# Interface changes in a nanobody designed against a dinitrogenase iron-molybdenum cofactor biosynthesis domain-containing protein

Target sequence: MKRIALSTFNNRISSRLDSADEIQILTLKDKLVKKTETIRIIPSSPLDKIQQILELNPDVLICGGLTQLCDSKLKNSKINVIPWVKGNTEEVLKEFIEGRLSETELTSEKIN

Starting nanobody (VHH): QVQLVESGGGSVQPGGSLRLSCVVSGYTGPIFQMGWFRQVPGKGLEWVSGIFISGGLAYYADSVKGRFTISQDNAKNTVYLQMNSLKPEDTAMYYCAAVLGGGYTGDLLPYWGKGTQVTVSS

Computed backbone of the complex, before any changes:
């Protein structure tokens, strides 16, 4: 089982991690979603938002752009961070299930 | 009670085609995801294809991409797997799975069909 967190704004991956207002966590087993959670990020500083994400303790975080400071804080955790991703949540989940995100190949927008 | 029923399996020669169907009954709510899996004797369960029902977004394992097409008929709570250019290695028991729910917070349980046999041999 793997807990996949997507940092979102208006049901799309937020262009910047520090601009996200929700975390959607999907628990996957064998390519099937076993559980969904939607957690609202409390409006706060960028580092406080990262702390909220750390407390959720996902296995994978799929996000958009992130600053050097946020990246450094995330690197001190066990979370596998996949940054610079664009798209709505279903499109991103499809690419993840097909194994395309784990190879640094990203959505078609990122490839260009 | 929720039931998934596959149909459309059978025997064909290499290069042939089959169309599988999976009907979800006993459920009136939203369906999140449906998919096809297969099991070859002596091997584990292999994922074949899936679809997110709300957006109709289909996705495939590399081994079937370009040959198989998953599609939906939401009025009938049904998904189809059109299998073209069949090969002997496609021989397997094919299972349908459905994940019920509309994205609310909570546990989602997959439901499985009994399977339908596909045999590709000369």
């Amino acid at each position: 089982m793997k807990r996949i967190a997507l940092s979102t704004f208006n049901n799309r991956i937020s262009s910047r991690l520090d601009s996200a207002d929700e975390i959607q966590i999907l628990t996957l087993k064998d390519k099937l979603v076993k559980k969904t959670e939607t957690i609202r990020i409390i409006p706060s500083s960028p580092l406080d938002k990262i702390q909220q994400i750390l407390e959720l303790n996902p296995d994978v975080l799929i996000c958009g752009g992130l600053t050097q400071l946020c990246d450094s804080k995330l690197k001190n955790s066990k979370i596998n961070v996949i940054p610079w991703v664009k798209g709505n949540t279903e499109e991103v989940l499809k690419e993840f299930i097909e194994g395309r995100l784990s190879e640094t190949e990203l959505t078609s927008e990122k490839i260009n | 009670q929720v039931q998934l029923v596959e149909s459309g399996g059978g025997s064909v020669q290499p290069g042939g085609s089959l169309r599988l169907s999976c009907v979800v009954s006993g459920y009136t709510g939203p369906i999140f995801q449906m998919g096809w899996f297969r099991q070859v004797p002596g091997k584990g369960l292999e994922w074949v294809s899936g679809i997110f029902i709300s957006g109709g977004l289909a996705y495939y394992a590399d081994s079937v991409k370009g040959r198989f097409t998953i599609s939906q008929d939401n009025a009938k709570n049904t998904v189809y797997l059109q299998m073209n250019s069949l090969k002997p290695e496609d021989t397997a028991m094919y299972y349908c799975a459905a994940v019920l729910g509309g994205g609310y917070t909570g546990d989602l349980l997959p439901y499985w069909g009994k399977g339908t046999q596909v045999t590709v041999s000369s």

The site combines a strand region of the target, around L32 to T38, with a helical face bearing E90, E91, L93, K94, I97 and E98. The binder's CDR1 and CDR3 meet the strand, CDR2 meets the helix, and framework residues reach both. Numbering is sequential along each chain and follows no antibody scheme.

All structures and outcomes are computational predictions, untested by experiment. Each candidate is built from and compared with the reference, the best design up to that point.

## Q33V and G106N

With Q33V and G106N, the binder likely ranks far below the reference. Binder Q33 in CDR1 hydrogen-bonds to the backbone of target K31 and V33, which a valine side chain cannot do. Binder G106 in CDR3 pairs backbone to backbone with target T36, possibly in a conformation that asparagine disfavors. The candidate has no reliable pose, and either change could be responsible.

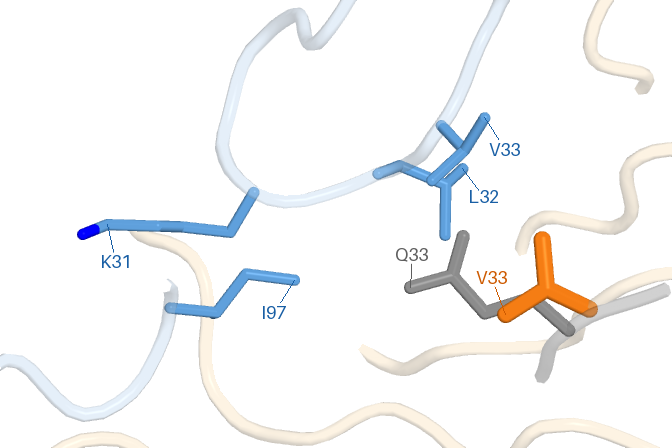
Q33V near target K31, L32, V33 and I97, with the old side chain in gray, the new one in orange and target residues in blue. Here and below, any dashes link polar atoms that lie close in one sampled model; the text goes by what most predictions agree on, which may be fewer bonds.

## F52R and Y59D

Modeling suggests that, upon F52R and Y59D, the binder loses much of its affinity. In the reference, these CDR2 rings cover the target helix, F52 against E90, L93 and K94, and Y59 against K94, I97 and E98. Charged replacements probably suit this partly nonpolar surface poorly, and no convincing complex emerges.

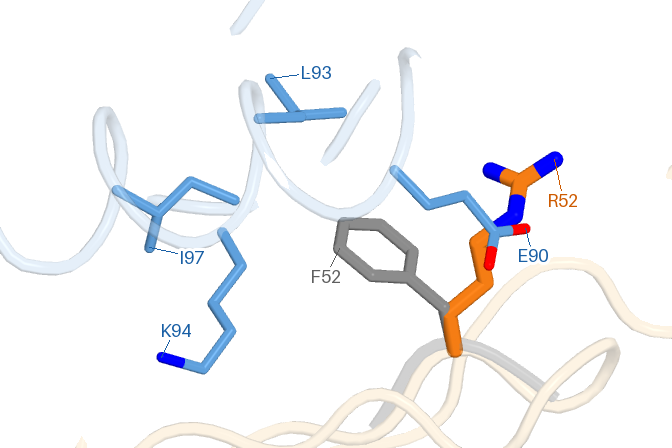
F52R laid onto the earlier design's pose, with target E90, L93, K94 and I97.

## G103E and D107G

The G103E, D107G candidate looks like a step backward in predicted binding. Before and after, these CDR3 positions only graze the target, 103 at T36 and 107 at K34 and K35. However, binder G106 loses its backbone bond to target T36. Moving a glycine and a charge may reshape the loop.

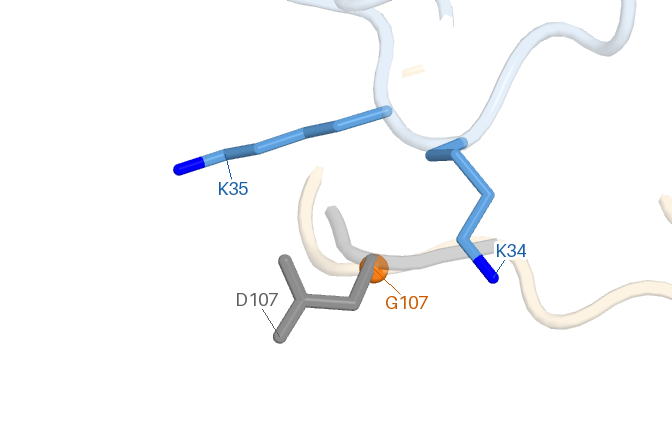
D107G beside target K34 and K35.

## F52D

It seems that F52D, placed alone in the reference, is strongly unfavorable to predicted binding. The ring that rests on target E90, L93 and K94 gives way to a short carboxylate, and the binder cannot be placed with confidence. Aspartate probably leaves L93 uncovered while bringing like charge toward E90.

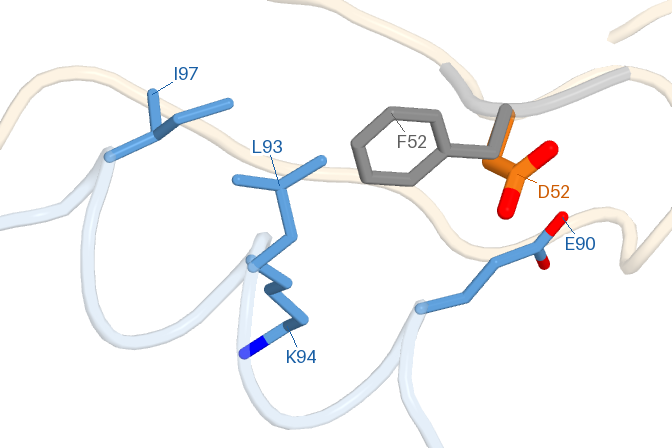
F52D laid onto the earlier design's pose, with target E90, L93, K94 and I97.

## A58D and Y59F

With A58D and Y59F, the binder is predicted to bind more tightly. Position 58 in CDR2 goes from marginal contact with target K94 to a backbone hydrogen bond with it. F59 keeps the tyrosine's packing against target K94, I97 and E98, so the hydroxyl appears dispensable. The new bond may explain the gain, but neither change is isolated. Both enter the reference.

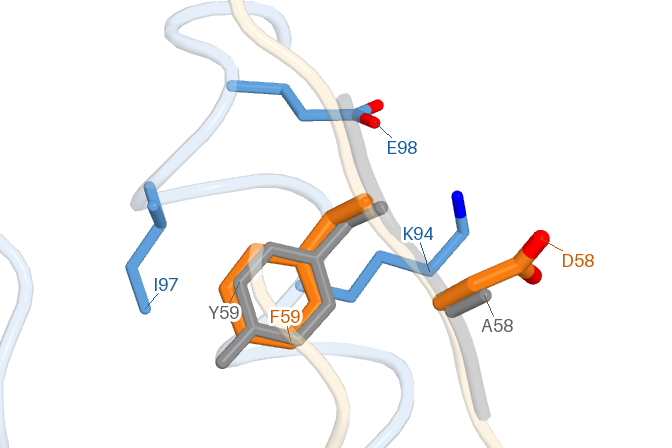
Y59F and A58D with target K94, I97 and E98.

## F52Y and Y104L

With F52Y and Y104L, the modeled binder holds the target far less firmly. The first adds a hydroxyl to the ring lying against target L93. The second removes a CDR3 ring from a residue whose backbone bonds to target T36. Without a trustworthy pose, the loss cannot be assigned to either.

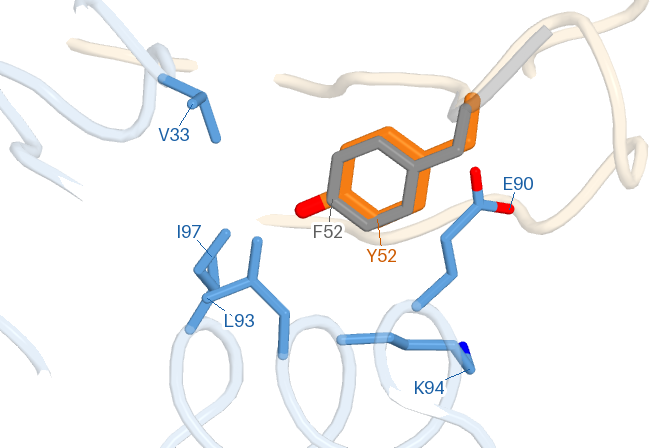
F52Y among target V33, E90, L93, K94 and I97.

## G55S

With G55S, the binder likely ranks above the reference. Glycine at this CDR2 position hardly reaches target E90, whereas serine hydrogen-bonds to it. A small hydroxyl is a good partner for a carboxylate and plausibly accounts for the gain. S55 is carried forward.

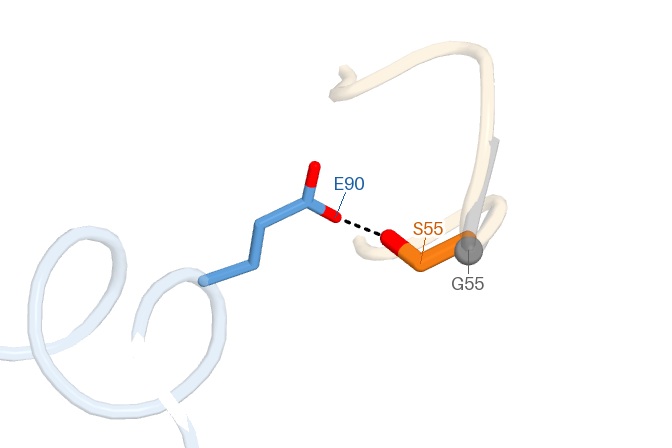
G55S beside target E90.

## F52D and V99I

Modeling suggests that F52D with V99I costs the binder much of its affinity. Binder V99 in CDR3 lies against target L32, but the candidate yields no dependable pose in which to assess isoleucine. F52D alone already has this effect, so little is learned about position 99.

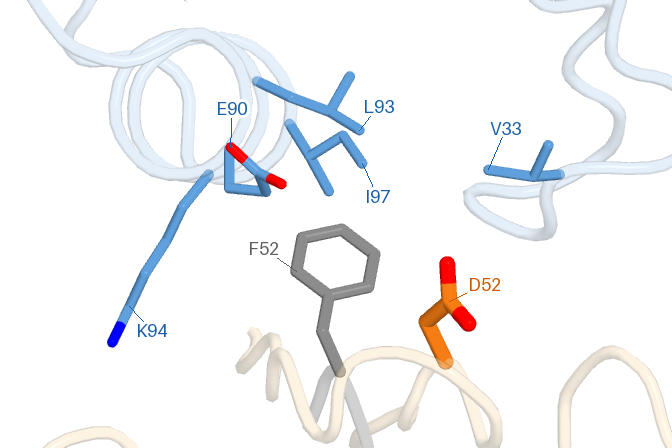
F52D among target V33, E90, L93, K94 and I97.

## F32D and S55P

The F32D, S55P candidate looks like a large step backward in the predictions. Aspartate replaces the CDR1 ring that covers target V33. Proline removes the serine hydroxyl, a likely partner for target E90, and constrains the CDR2 backbone. Either could explain why no well-defined complex is obtained.

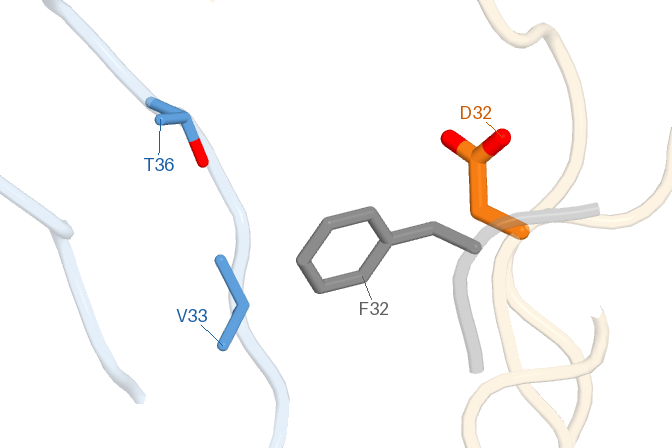
F32D near target V33 and T36.

## F59N and A97S

It seems that F59N and A97S together are very unfavorable to computed binding. Binder N59 still meets target I97 and E98 but no longer packs against K94, and binder F52 also loses that lysine. Binder position 97 remains peripheral to target L32. Poorer coverage of the helix by the small, polar asparagine is the likelier cause, although the serine may contribute.

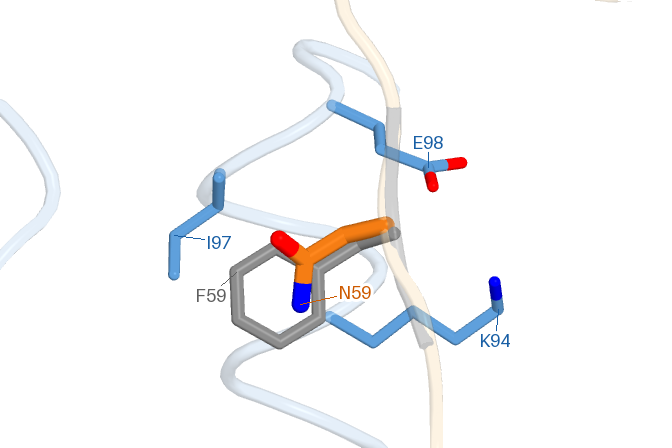
F59N with target K94, I97 and E98.

## L57V and P110E

With L57V and P110E, the binder is expected to bind more tightly. V57 in CDR2 keeps the leucine's contacts with target E90, E91 and K94. In CDR3, P110 merely rests against target K34, whereas E110 forms a salt bridge with it and packs against target L32. Binder F32 also gains target T36, while binder F52 loses target K94. The charge pair is an attractive explanation, though this candidate does not isolate it. Both changes join the reference.

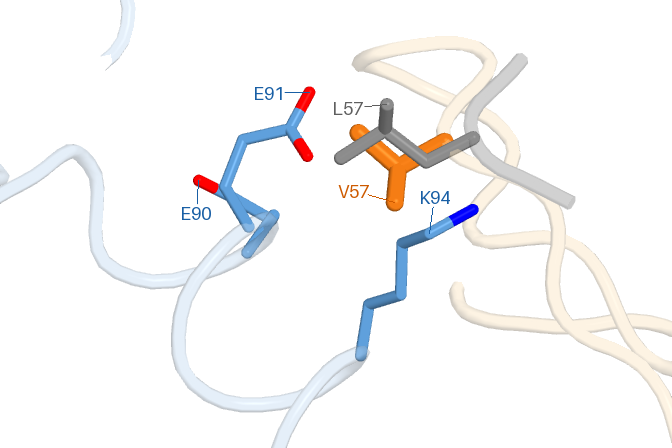
L57V with target E90, E91 and K94.

## D58T

With D58T, the modeled binder holds the target about as firmly. In the current reference, D58 makes both a backbone hydrogen bond and a salt bridge to target K94, and threonine keeps only the former. Binder Y104 meanwhile gains packing against target T36 and a hydrogen bond to target E90. The salt bridge either adds little or is offset by these contacts. D58 stays.

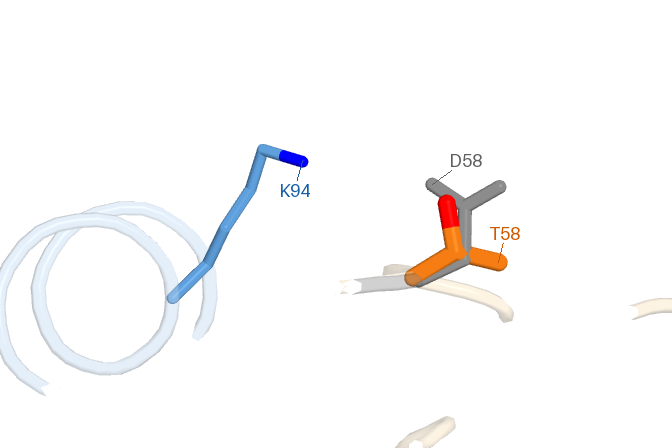
D58T beside target K94.

## F59W and T105Q

With F59W and T105Q, the binder likely ranks below the reference. W59 keeps target I97 and E98 but loses K94, suggesting that the larger ring fits the helix less well. In CDR3, the backbone bond from T105 to target T36 is exchanged for a bond from Q105 to the backbone of target T38. Either shift could carry the cost.

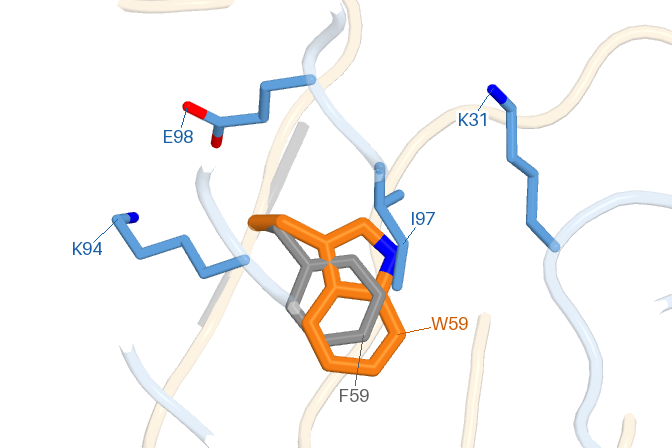
F59W among target K31, K94, I97 and E98.

## G103F

Modeling suggests that, upon G103F, the binder retains about the same affinity. Where glycine only brushes target T36, phenylalanine packs against target L26, T89 and E90, and its backbone bonds to target T36 and T38. Binder F32 also reaches target L26, and binder G102 bonds to target T36. The contacts do not explain why this larger interface brings no gain, and G103 is kept.

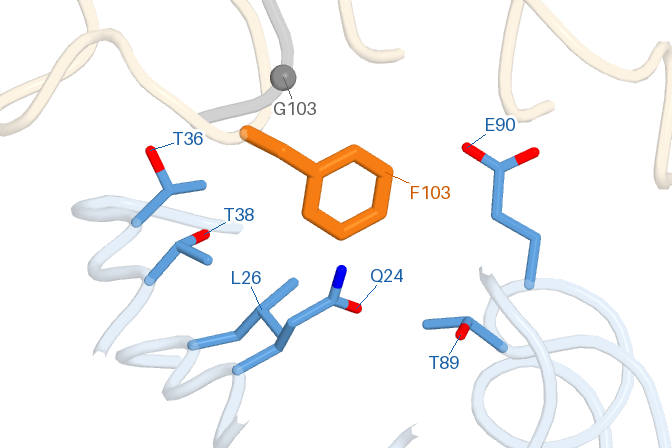
G103F among target Q24, L26, T36, T38, T89 and E90.

## T105H

The T105H candidate looks essentially unchanged in predicted binding. Histidine keeps the hydrogen bond to target T36, which is made by the binder's backbone and so need not depend on threonine. The reference retains T105.

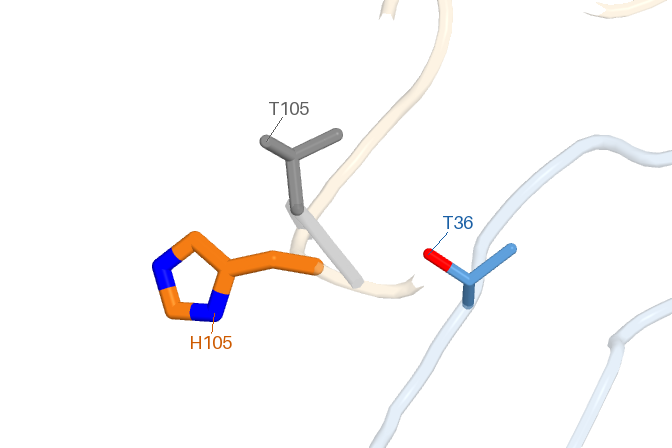
T105H beside target T36.

## F52Y and F59M

It seems that F52Y with F59M is unfavorable to predicted binding. Y52 still lies against target E90 and L93, and M59 against target K94, I97 and E98, so the contacts do not account for the decline. A hydroxyl near the leucine or a flexible chain in place of a ring might be costly. The pose survives here, showing that Y52 does not by itself always abolish it.

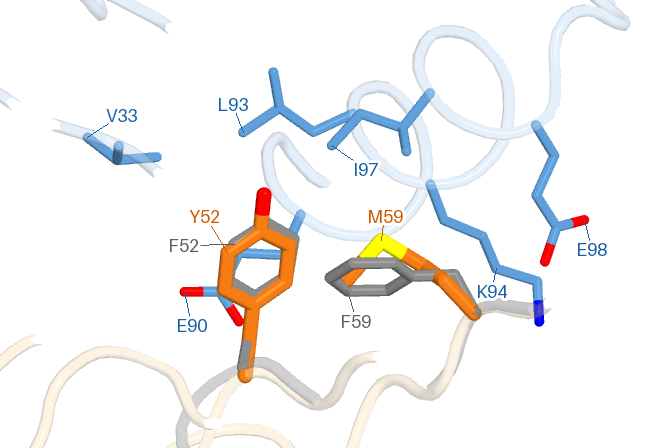
F52Y and F59M with target V33, E90, L93, K94, I97 and E98.

## V57L

With V57L, the binder is predicted to bind about as tightly. The restored leucine touches target E90 and E91 but not K94. Binder F52 regains that lysine, while binder D58 loses its salt bridge to it. V57 stays, but the tie suggests that P110E supplies most of the gain seen when it is paired with L57V.

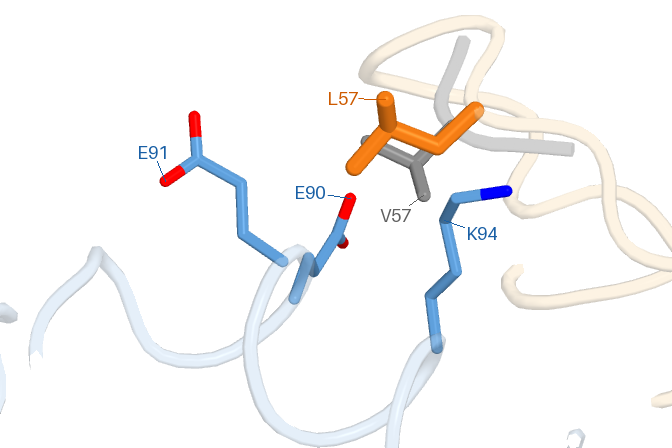
V57L with target E90, E91 and K94.

## D107R and L108V

With D107R and L108V, the modeled binder holds the target less firmly. Binder L108 packs against target V33 and K34 and pairs with the K34 backbone, whereas the shorter, branched valine keeps only the K34 packing. R107 stays at the margin but puts positive charge near target K34 and K35. Both candidates lacking D107 decline, although each carries another change.

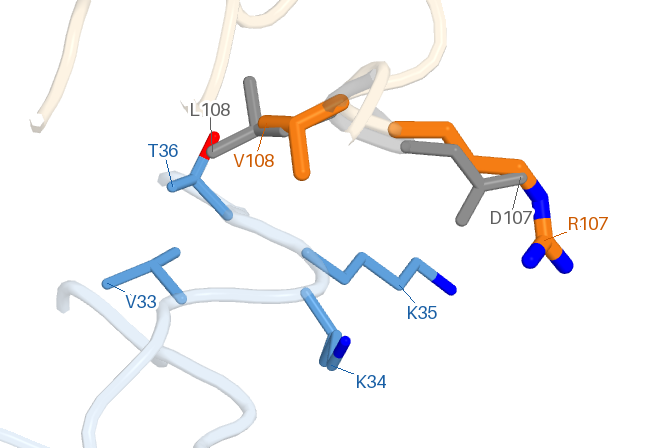
L108V and D107R with target V33, K34, K35 and T36.

## Final design and target preferences

The best design carries G55S, L57V, A58D, Y59F and P110E. It has a confidently modeled interface and is predicted to bind far better than the starting nanobody.

Final sequence: QVQLVESGGGSVQPGGSLRLSCVVSGYTGPIFQMGWFRQVPGKGLEWVSGIFISSGVDFYADSVKGRFTISQDNAKNTVYLQMNSLKPEDTAMYYCAAVLGGGYTGDLLEYWGKGTQVTVSS

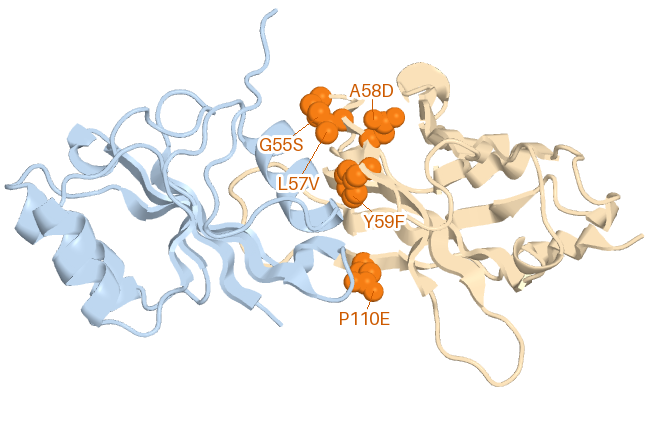
The final complex, with the target in pale blue, the binder in pale orange and side chains that differ from the start as orange spheres.

On the target helix, the predictions favor phenylalanine at binder positions 52 and 59, covering target L93 and I97 and the neighboring charged side chains. Aspartate at 52 is the clearest thing to avoid. Candidates with arginine or tyrosine at 52, or aspartate, asparagine, tryptophan or methionine at 59, also decline, though always alongside another change. Serine is favored over glycine at 55, although its bond to target E90 is not evident in the final model. Position 57 accepts valine or leucine, and 58 accepts aspartate or threonine, each with a backbone bond to target K94.

Along the target strand, the predictions favor preserving backbone hydrogen bonds, from binder Q33 to target K31 and V33, from binder 105 and G106 to target T36, and from binder L108 to target K34. They also favor glutamate at 110 opposite target K34 and, tentatively, keeping the ring at 32 and the acid at 107. Added bulk at 103 brings no predicted benefit. Binder F37, V99 and W112 surround target L32, binder W47 meets target K31 and I97, and binder Y60 and K65 engage target E98, but no candidate tests these positions individually.